The target was an ArsR family transcriptional regulator from Microbacteriaceae: MAALSQRLAAIASPQRMRIIAELMTGETHVSELARRVGMSRALLYMHLTKLQEAGFIHGHLALSEDGKALKLFELSDFSITITPASIAAALPEENEQ

The starting binder was a nanobody of 120 residues: DVQLVESGGGLVQPGGSLRLSCAASGDVSSDDTMGWYRQAPGKQRELVATIMGRTLPLYADSVKGRFTISRDNAKNTVYLQMNSLRPEDTAVYYCNAEVEGDGGDDENYWGQGTLVTVSS

Predicted complex (target, then binder):
Amino acid sequence: MAALSQRLAAIASPQRMRIIAELMTGETHVSELARRVGMSRALLYMHLTKLQEAGFIHGHLALSEDGKALKLFELSDFSITITPASIAAALPEENEQ
Amino acid sequence: DVQLVESGGGLVQPGGSLRLSCAASGDVSSDDTMGWYRQAPGKQRELVATIMGRTLPLYADSVKGRFTISRDNAKNTVYLQMNSLRPEDTAVYYCNAEVEGDGGDDENYWGQGTLVTVSS
């Protein structure tokens, strides 16, 4: 499970917020996602990596009728509530301190 | 023009491990997708794993947790680490490169394949 700070950093980007918004319509092929958000493949892959490592999205492989790989991404379940209390509860504890 | 050369196949006991390599030559960039497919006798080719760019892997459900795909862009080589092998993993494994073509369509290139046999 990714730490809260890592998860917040992953979505502290308008581009990654846009990717999340586009995935609200459901599972989306990576090529279509790149087209919808207006990103090059290289840039999209970097953003998807950050989102996946932070636990906001996940992907899977399917095979098209033509035998080609379909690389599909969708949102993982998440809900993050930010209050002083939830932030304090998420801090890593130091031993003896 | 793209050539793909697989290596690392062989005979292994169930539960064993193998590492496949695929060296690409020609115009495959670090932004392209590389991957592995496999085909058992009498069956359709199936997708095993892909890596999009350097860092974004995806896996078929049947191999998740057992196989790891990785890529060395400096050598233009993709690897498949196969652990906890089972007899149903027996197949010819093919390397694939998906190179972006005009109009956003990918051009697919294939290696000749390397045989993996998992048998006691």

Residues are numbered sequentially along each chain, without an antibody numbering scheme. The site on the target combined a helical part (R41, A42, Y45, L48, T49 and Q52) with a strand region (G59 to L63, G67 to A69, K71 and F73). At the start, the binder's CDR2 residues M52, L56 and L58 lay against the target's nonpolar and aromatic groups, while E98 and D106 in CDR3 formed salt bridges with target K71 and R41, respectively. All structures and binding effects described here were computed, and none was measured.

## Step 1: P57T

With P57T in CDR2, predicted affinity increased greatly. Both proline and threonine only grazed target Q52, and binder M52 lost its contact with target V30, so the contacts did not explain the gain. Proline restricts the backbone, and replacing it may have let the neighbouring L56 and L58 settle better. This variant became the parent sequence.

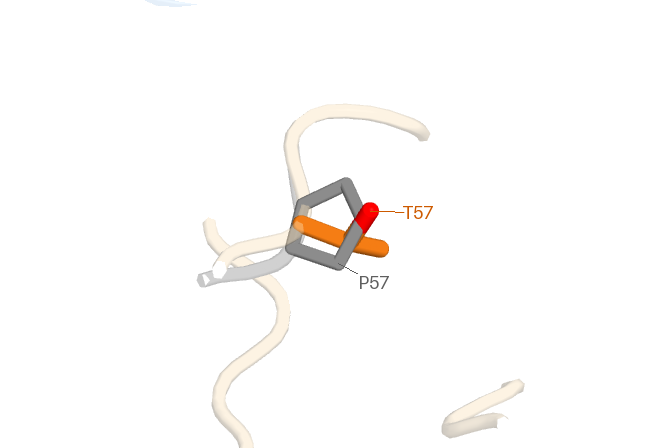
P57T is shown with the old side chain in gray and the new one in orange; target residues, blue in these close-ups, are too distant to appear here. Here and below, any dashes link polar atoms that lie close in one sampled model; only those that persist from model to model count as bonds in the text.

## Step 2: G53R/L56I/E100D

Computed binding went down sharply with G53R/L56I/E100D, and the parent sequence was kept. In the parent, L56 rested against target Y45, L48, T49 and F73, while G53 lightly touched Y45 and CDR3's E100 lightly touched R41. The variant could not be placed reliably on the target. A bulky arginine or the branching of isoleucine near the backbone may have disturbed CDR2, but no single mutation could be blamed.

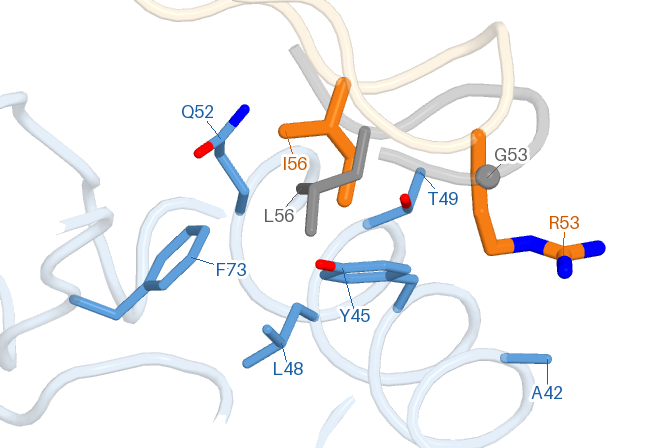
L56I and G53R are shown with target residues including Y45, L48, T49 and F73.

## Step 3: T33M/M52Q/T55K

T33M/M52Q/T55K was predicted to be very harmful and was dropped. Binder T33 in CDR1 had hydrogen-bonded to target Y45, T55 had done so to T49, and M52 had lain against Y45, K71 and F73. No dependable complex emerged for the variant. It removed both hydroxyl groups and put a polar amide beside aromatic rings, and any of these changes could have contributed.

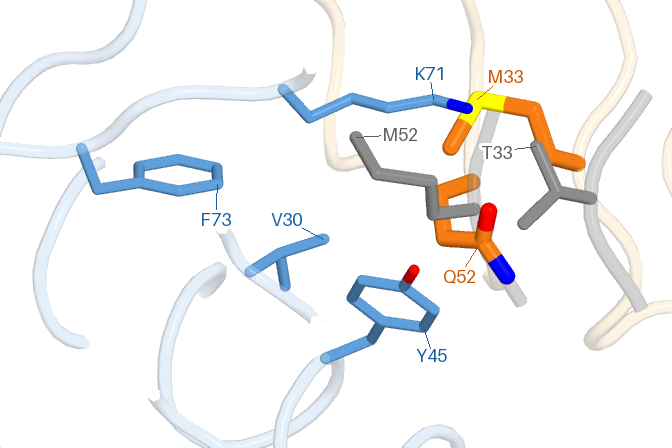
M52Q and T33M are shown with target V30, Y45, K71 and F73.

## Step 4: T50P

Predicted affinity was higher with T50P in CDR2. Threonine had leaned on target K71, and proline kept that contact while also reaching L61. Its nonpolar ring probably suited the leucine and the hydrocarbon stem of the lysine. T50P was carried forward into the parent sequence.

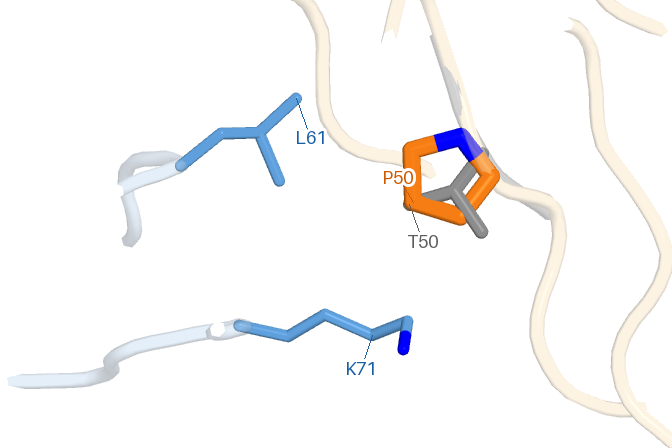
T50P is shown with target L61 and K71.

## Step 5: V99I

V99I in CDR3 left predicted affinity about the same. Neither valine nor the slightly larger isoleucine made lasting contact with the target, so the extra carbon apparently had nothing to engage. The parent sequence kept V99.

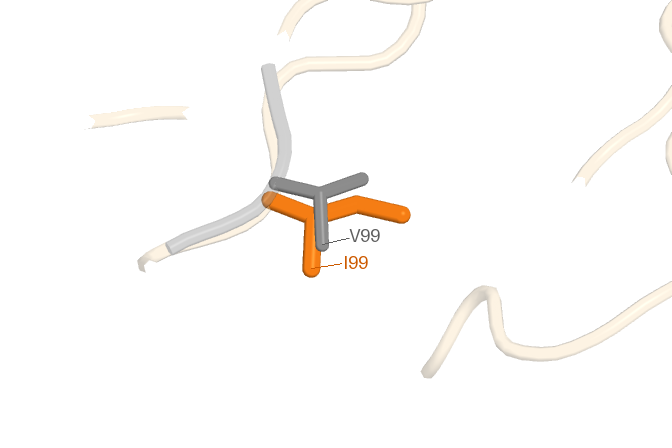
V99I is shown, with no target residue near enough to be drawn.

## Step 6: E98Q

With E98Q in CDR3, predicted affinity decreased greatly. The glutamate had formed a salt bridge with target K71, whereas glutamine made only a hydrogen bond to it. The two side chains are nearly the same size and shape, which pointed to the negative charge as the important feature. E98 was retained.

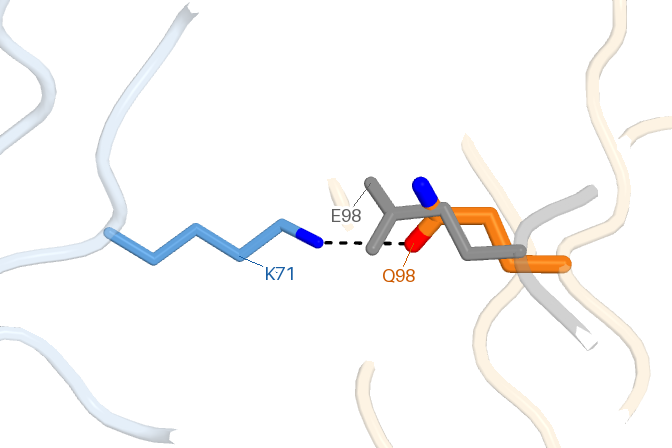
E98Q is shown with target K71.

## Step 7: L58S

L58S in CDR2 sent computed binding far down. Leucine had nestled among target G59, L61, K71 and F73, and with serine the binder's position became uncertain. A small polar side chain presumably could not cover this largely nonpolar surface. Because the mutation came alone, the loss could be assigned to position 58, and the leucine stayed.

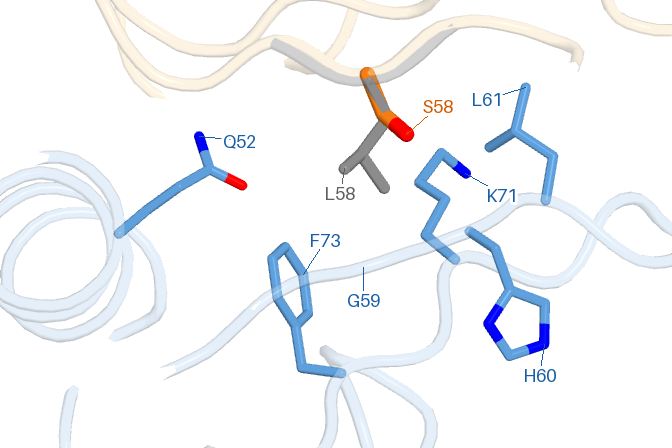
L58S, laid onto the parent's pose, is shown with target residues including G59, L61, K71 and F73.

## Step 8: Y59N

Y59N in CDR2 was predicted to be harmless, though it brought no gain and was not adopted. Tyrosine and asparagine each only brushed target L61. Although it sat next to L58, this aromatic ring seemed to contribute little to the interface.

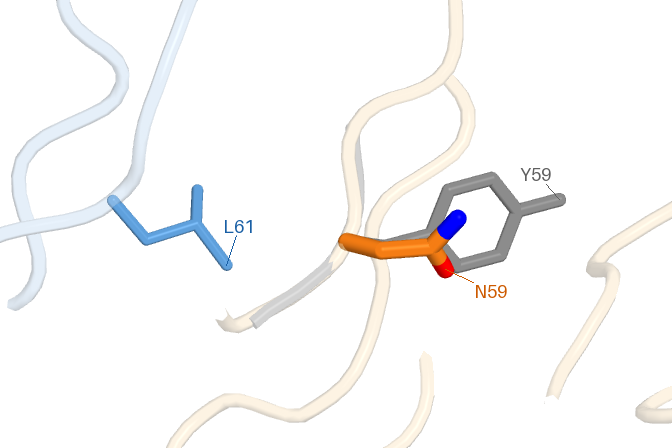
Y59N is shown with target L61.

## Step 9: P50Y/T55S/G103D

Computed binding went up with P50Y/T55S/G103D, which became the parent sequence. Y50 kept proline's contacts with target L61 and K71 and extended to A69. S55 merely grazed target T49, giving up the threonine's hydrogen bond, and CDR3 position 103 had no persistent contact as glycine or aspartate. Elsewhere, the binder's framework L47 gained contacts with target A62 and L63, and T57 gained a backbone hydrogen bond to Q52. Broader coverage of the strands was a plausible cause, but the three mutations were not tested separately.

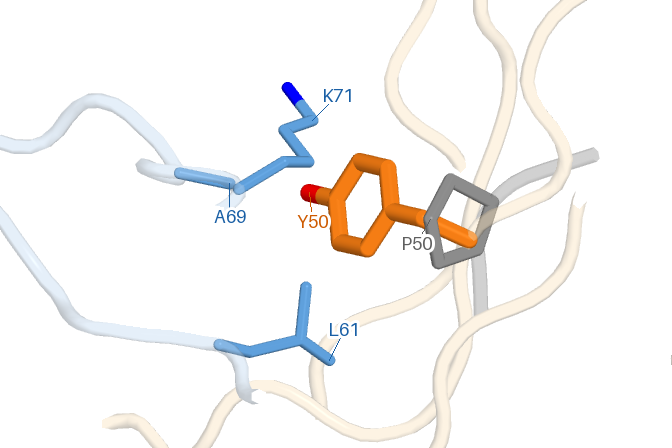
P50Y is shown with target L61, A69 and K71.

## Step 10: L56P

Predicted affinity was much lower with L56P in CDR2. The leucine had fitted against target Y45, L48 and F73, where helix and strand met, and the proline variant had no trustworthy placement. Proline has a shorter reach and constrains the backbone, so it may have both vacated this patch and distorted the loop. L56 remained in the parent sequence.

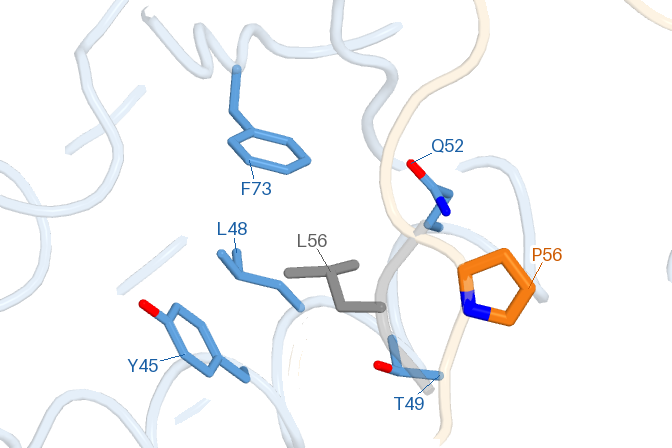
L56P, laid onto the parent's pose, is shown with target residues including Y45, L48 and F73.

## Step 11: T57R

Computed binding hardly moved with T57R in CDR2. Arginine preserved the backbone hydrogen bond to target Q52, which may explain why such a different side chain was tolerated. The parent sequence kept T57.

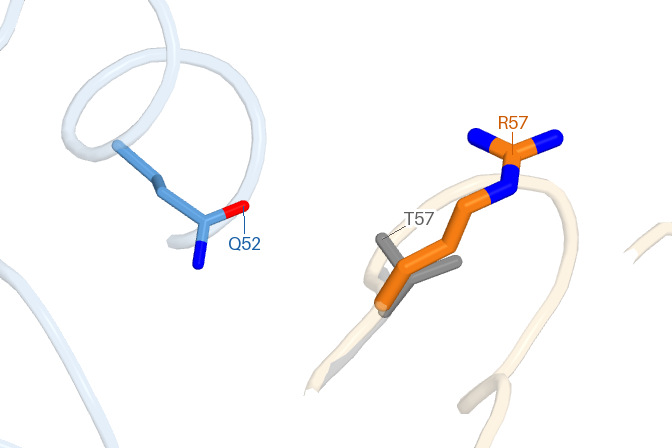
T57R is shown with target Q52.

## Step 12: G53S/T57S/N108D

Under G53S/T57S/N108D, predicted affinity decreased, and the variant was set aside. S53 lightly touched target T49 as well as Y45, S57 lost the backbone hydrogen bond to Q52, and CDR3 position 108 still only skimmed K68. Binder L58 gained contact with target H60, but D31 lost A42 and Y50 lost K71. These scattered changes suggested a shift in how the binder sat, without revealing which mutation caused it.

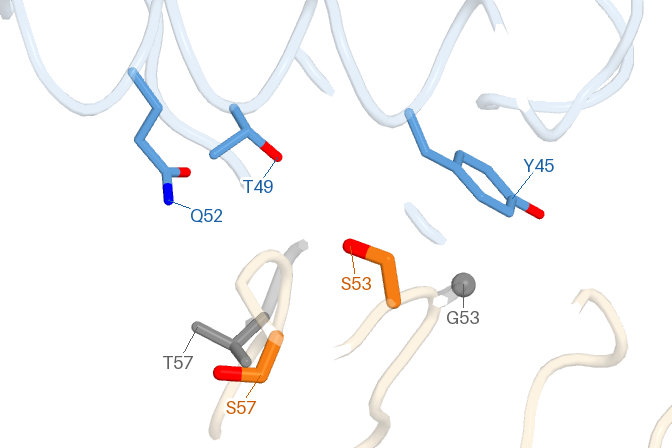
G53S and T57S are shown with target Y45, T49 and Q52.

## Step 13: D31V/M52V/E100Y

D31V/M52V/E100Y lowered predicted affinity by a wide margin and was not kept. In CDR1, V31 lost the aspartate's contact with target A42. V52 still met Y45 and K71, and Y100 still lay against R41. Binder D32 gained packing and a hydrogen bond with target Y45, but L56 lost its contact with that ring, and G104 lost a backbone hydrogen bond to R41. Removing two acidic groups and shortening residue 52 may have unsettled the helical side of the interface, though their shares were unknown.

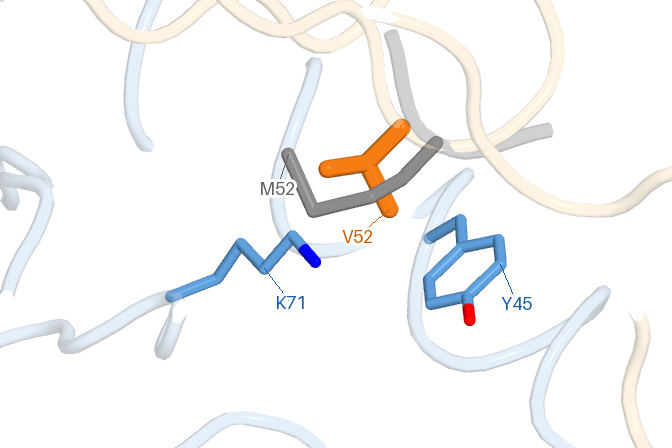
M52V is shown with target Y45 and K71.

## Step 14: N108P

N108P in CDR3 was predicted to be harmful. Asparagine had made only glancing contact with target K68, and proline made no stable contact. So small a loss did not readily explain the result, and proline may instead have altered the shape of CDR3. The parent sequence kept N108.

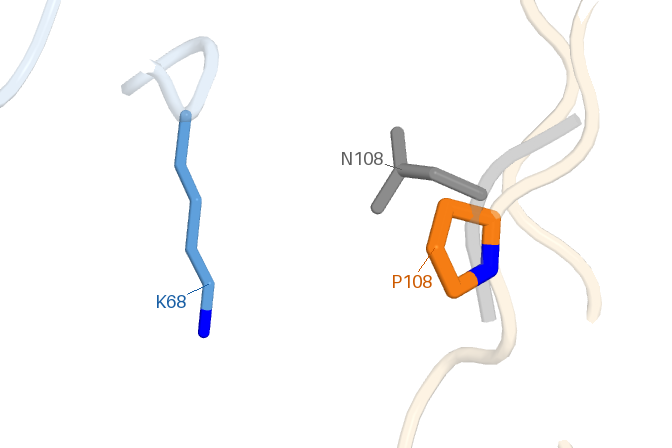
N108P is shown with target K68.

## Step 15: M52F/L56K/E100D

Computed binding went down steeply with M52F/L56K/E100D, so the parent sequence stood. M52 had contacted target Y45 and K71, L56 had contacted Y45, L48 and F73, and E100 had rested against R41. The modelled variant found no convincing position. Placing a charged lysine in the leucine's nonpolar patch was a likely problem, but the rigid phenylalanine and shorter aspartate could also have mattered.

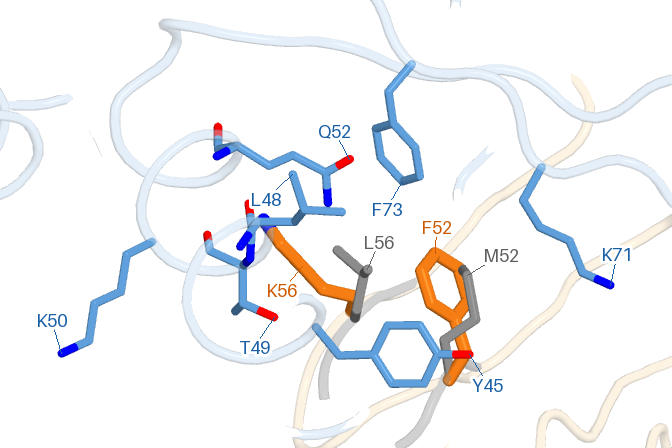
L56K and M52F, laid onto the parent's pose, are shown with target residues including Y45, L48, K71 and F73.

## Step 16: S55A

With S55A in CDR2, predicted affinity was essentially unchanged. Both side chains made only faint contact with target T49, so the serine hydroxyl appeared dispensable. S55 stayed in the parent sequence.

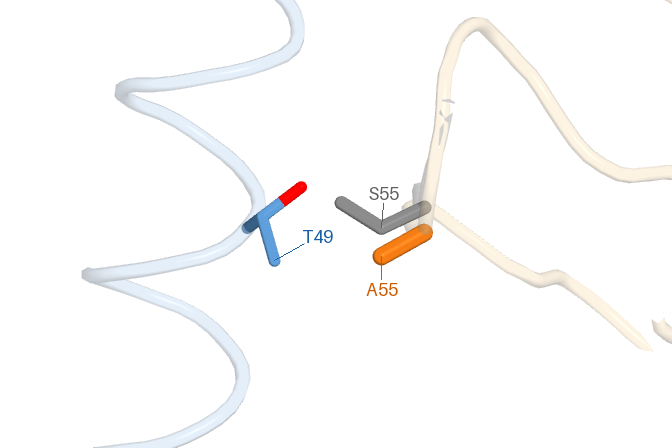
S55A is shown with target T49.

## The resulting design

The best design came from step 9 and differed from the start by T50Y/T55S/P57T/G103D. Its predicted affinity was far higher than the starting nanobody's, and its interface was modelled with confidence.

Its sequence was: DVQLVESGGGLVQPGGSLRLSCAASGDVSSDDTMGWYRQAPGKQRELVAYIMGRSLTLYADSVKGRFTISRDNAKNTVYLQMNSLRPEDTAVYYCNAEVEGDDGDDENYWGQGTLVTVSS

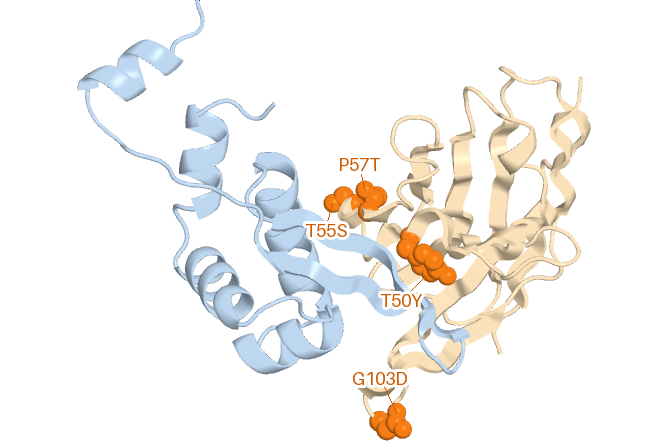
The whole final complex is shown with the target in pale blue, the binder in pale orange and the side chains that differ from the start as orange spheres.

## What the predictions favored

The predictions favored a nonpolar CDR2 core, with binder L56 against target Y45, L48 and F73, and L58 against G59, L61, K71 and F73. Proline at 56 and serine at 58 were each very costly alone. M52 lay against target Y45 and K71, and every replacement fared badly, although always alongside other mutations. Toward the strands, the favored design had a ring at position 50 against target L61, supported by framework L47 and by R45, which contacted target L63 and hydrogen-bonded to the backbone of G67.

The predictions also favored a negative charge at binder position 98, opposite target K71. Target R41 was held by a salt bridge from D106, packing from E100 and a backbone hydrogen bond from G104, though none of these was tested in isolation. Position 57 did well with threonine or arginine, while positions 55, 59 and 99 tolerated the single changes tried. The clearest things to avoid were a small polar residue at 58, a neutral amide at 98, and proline at 56, 57 or 108.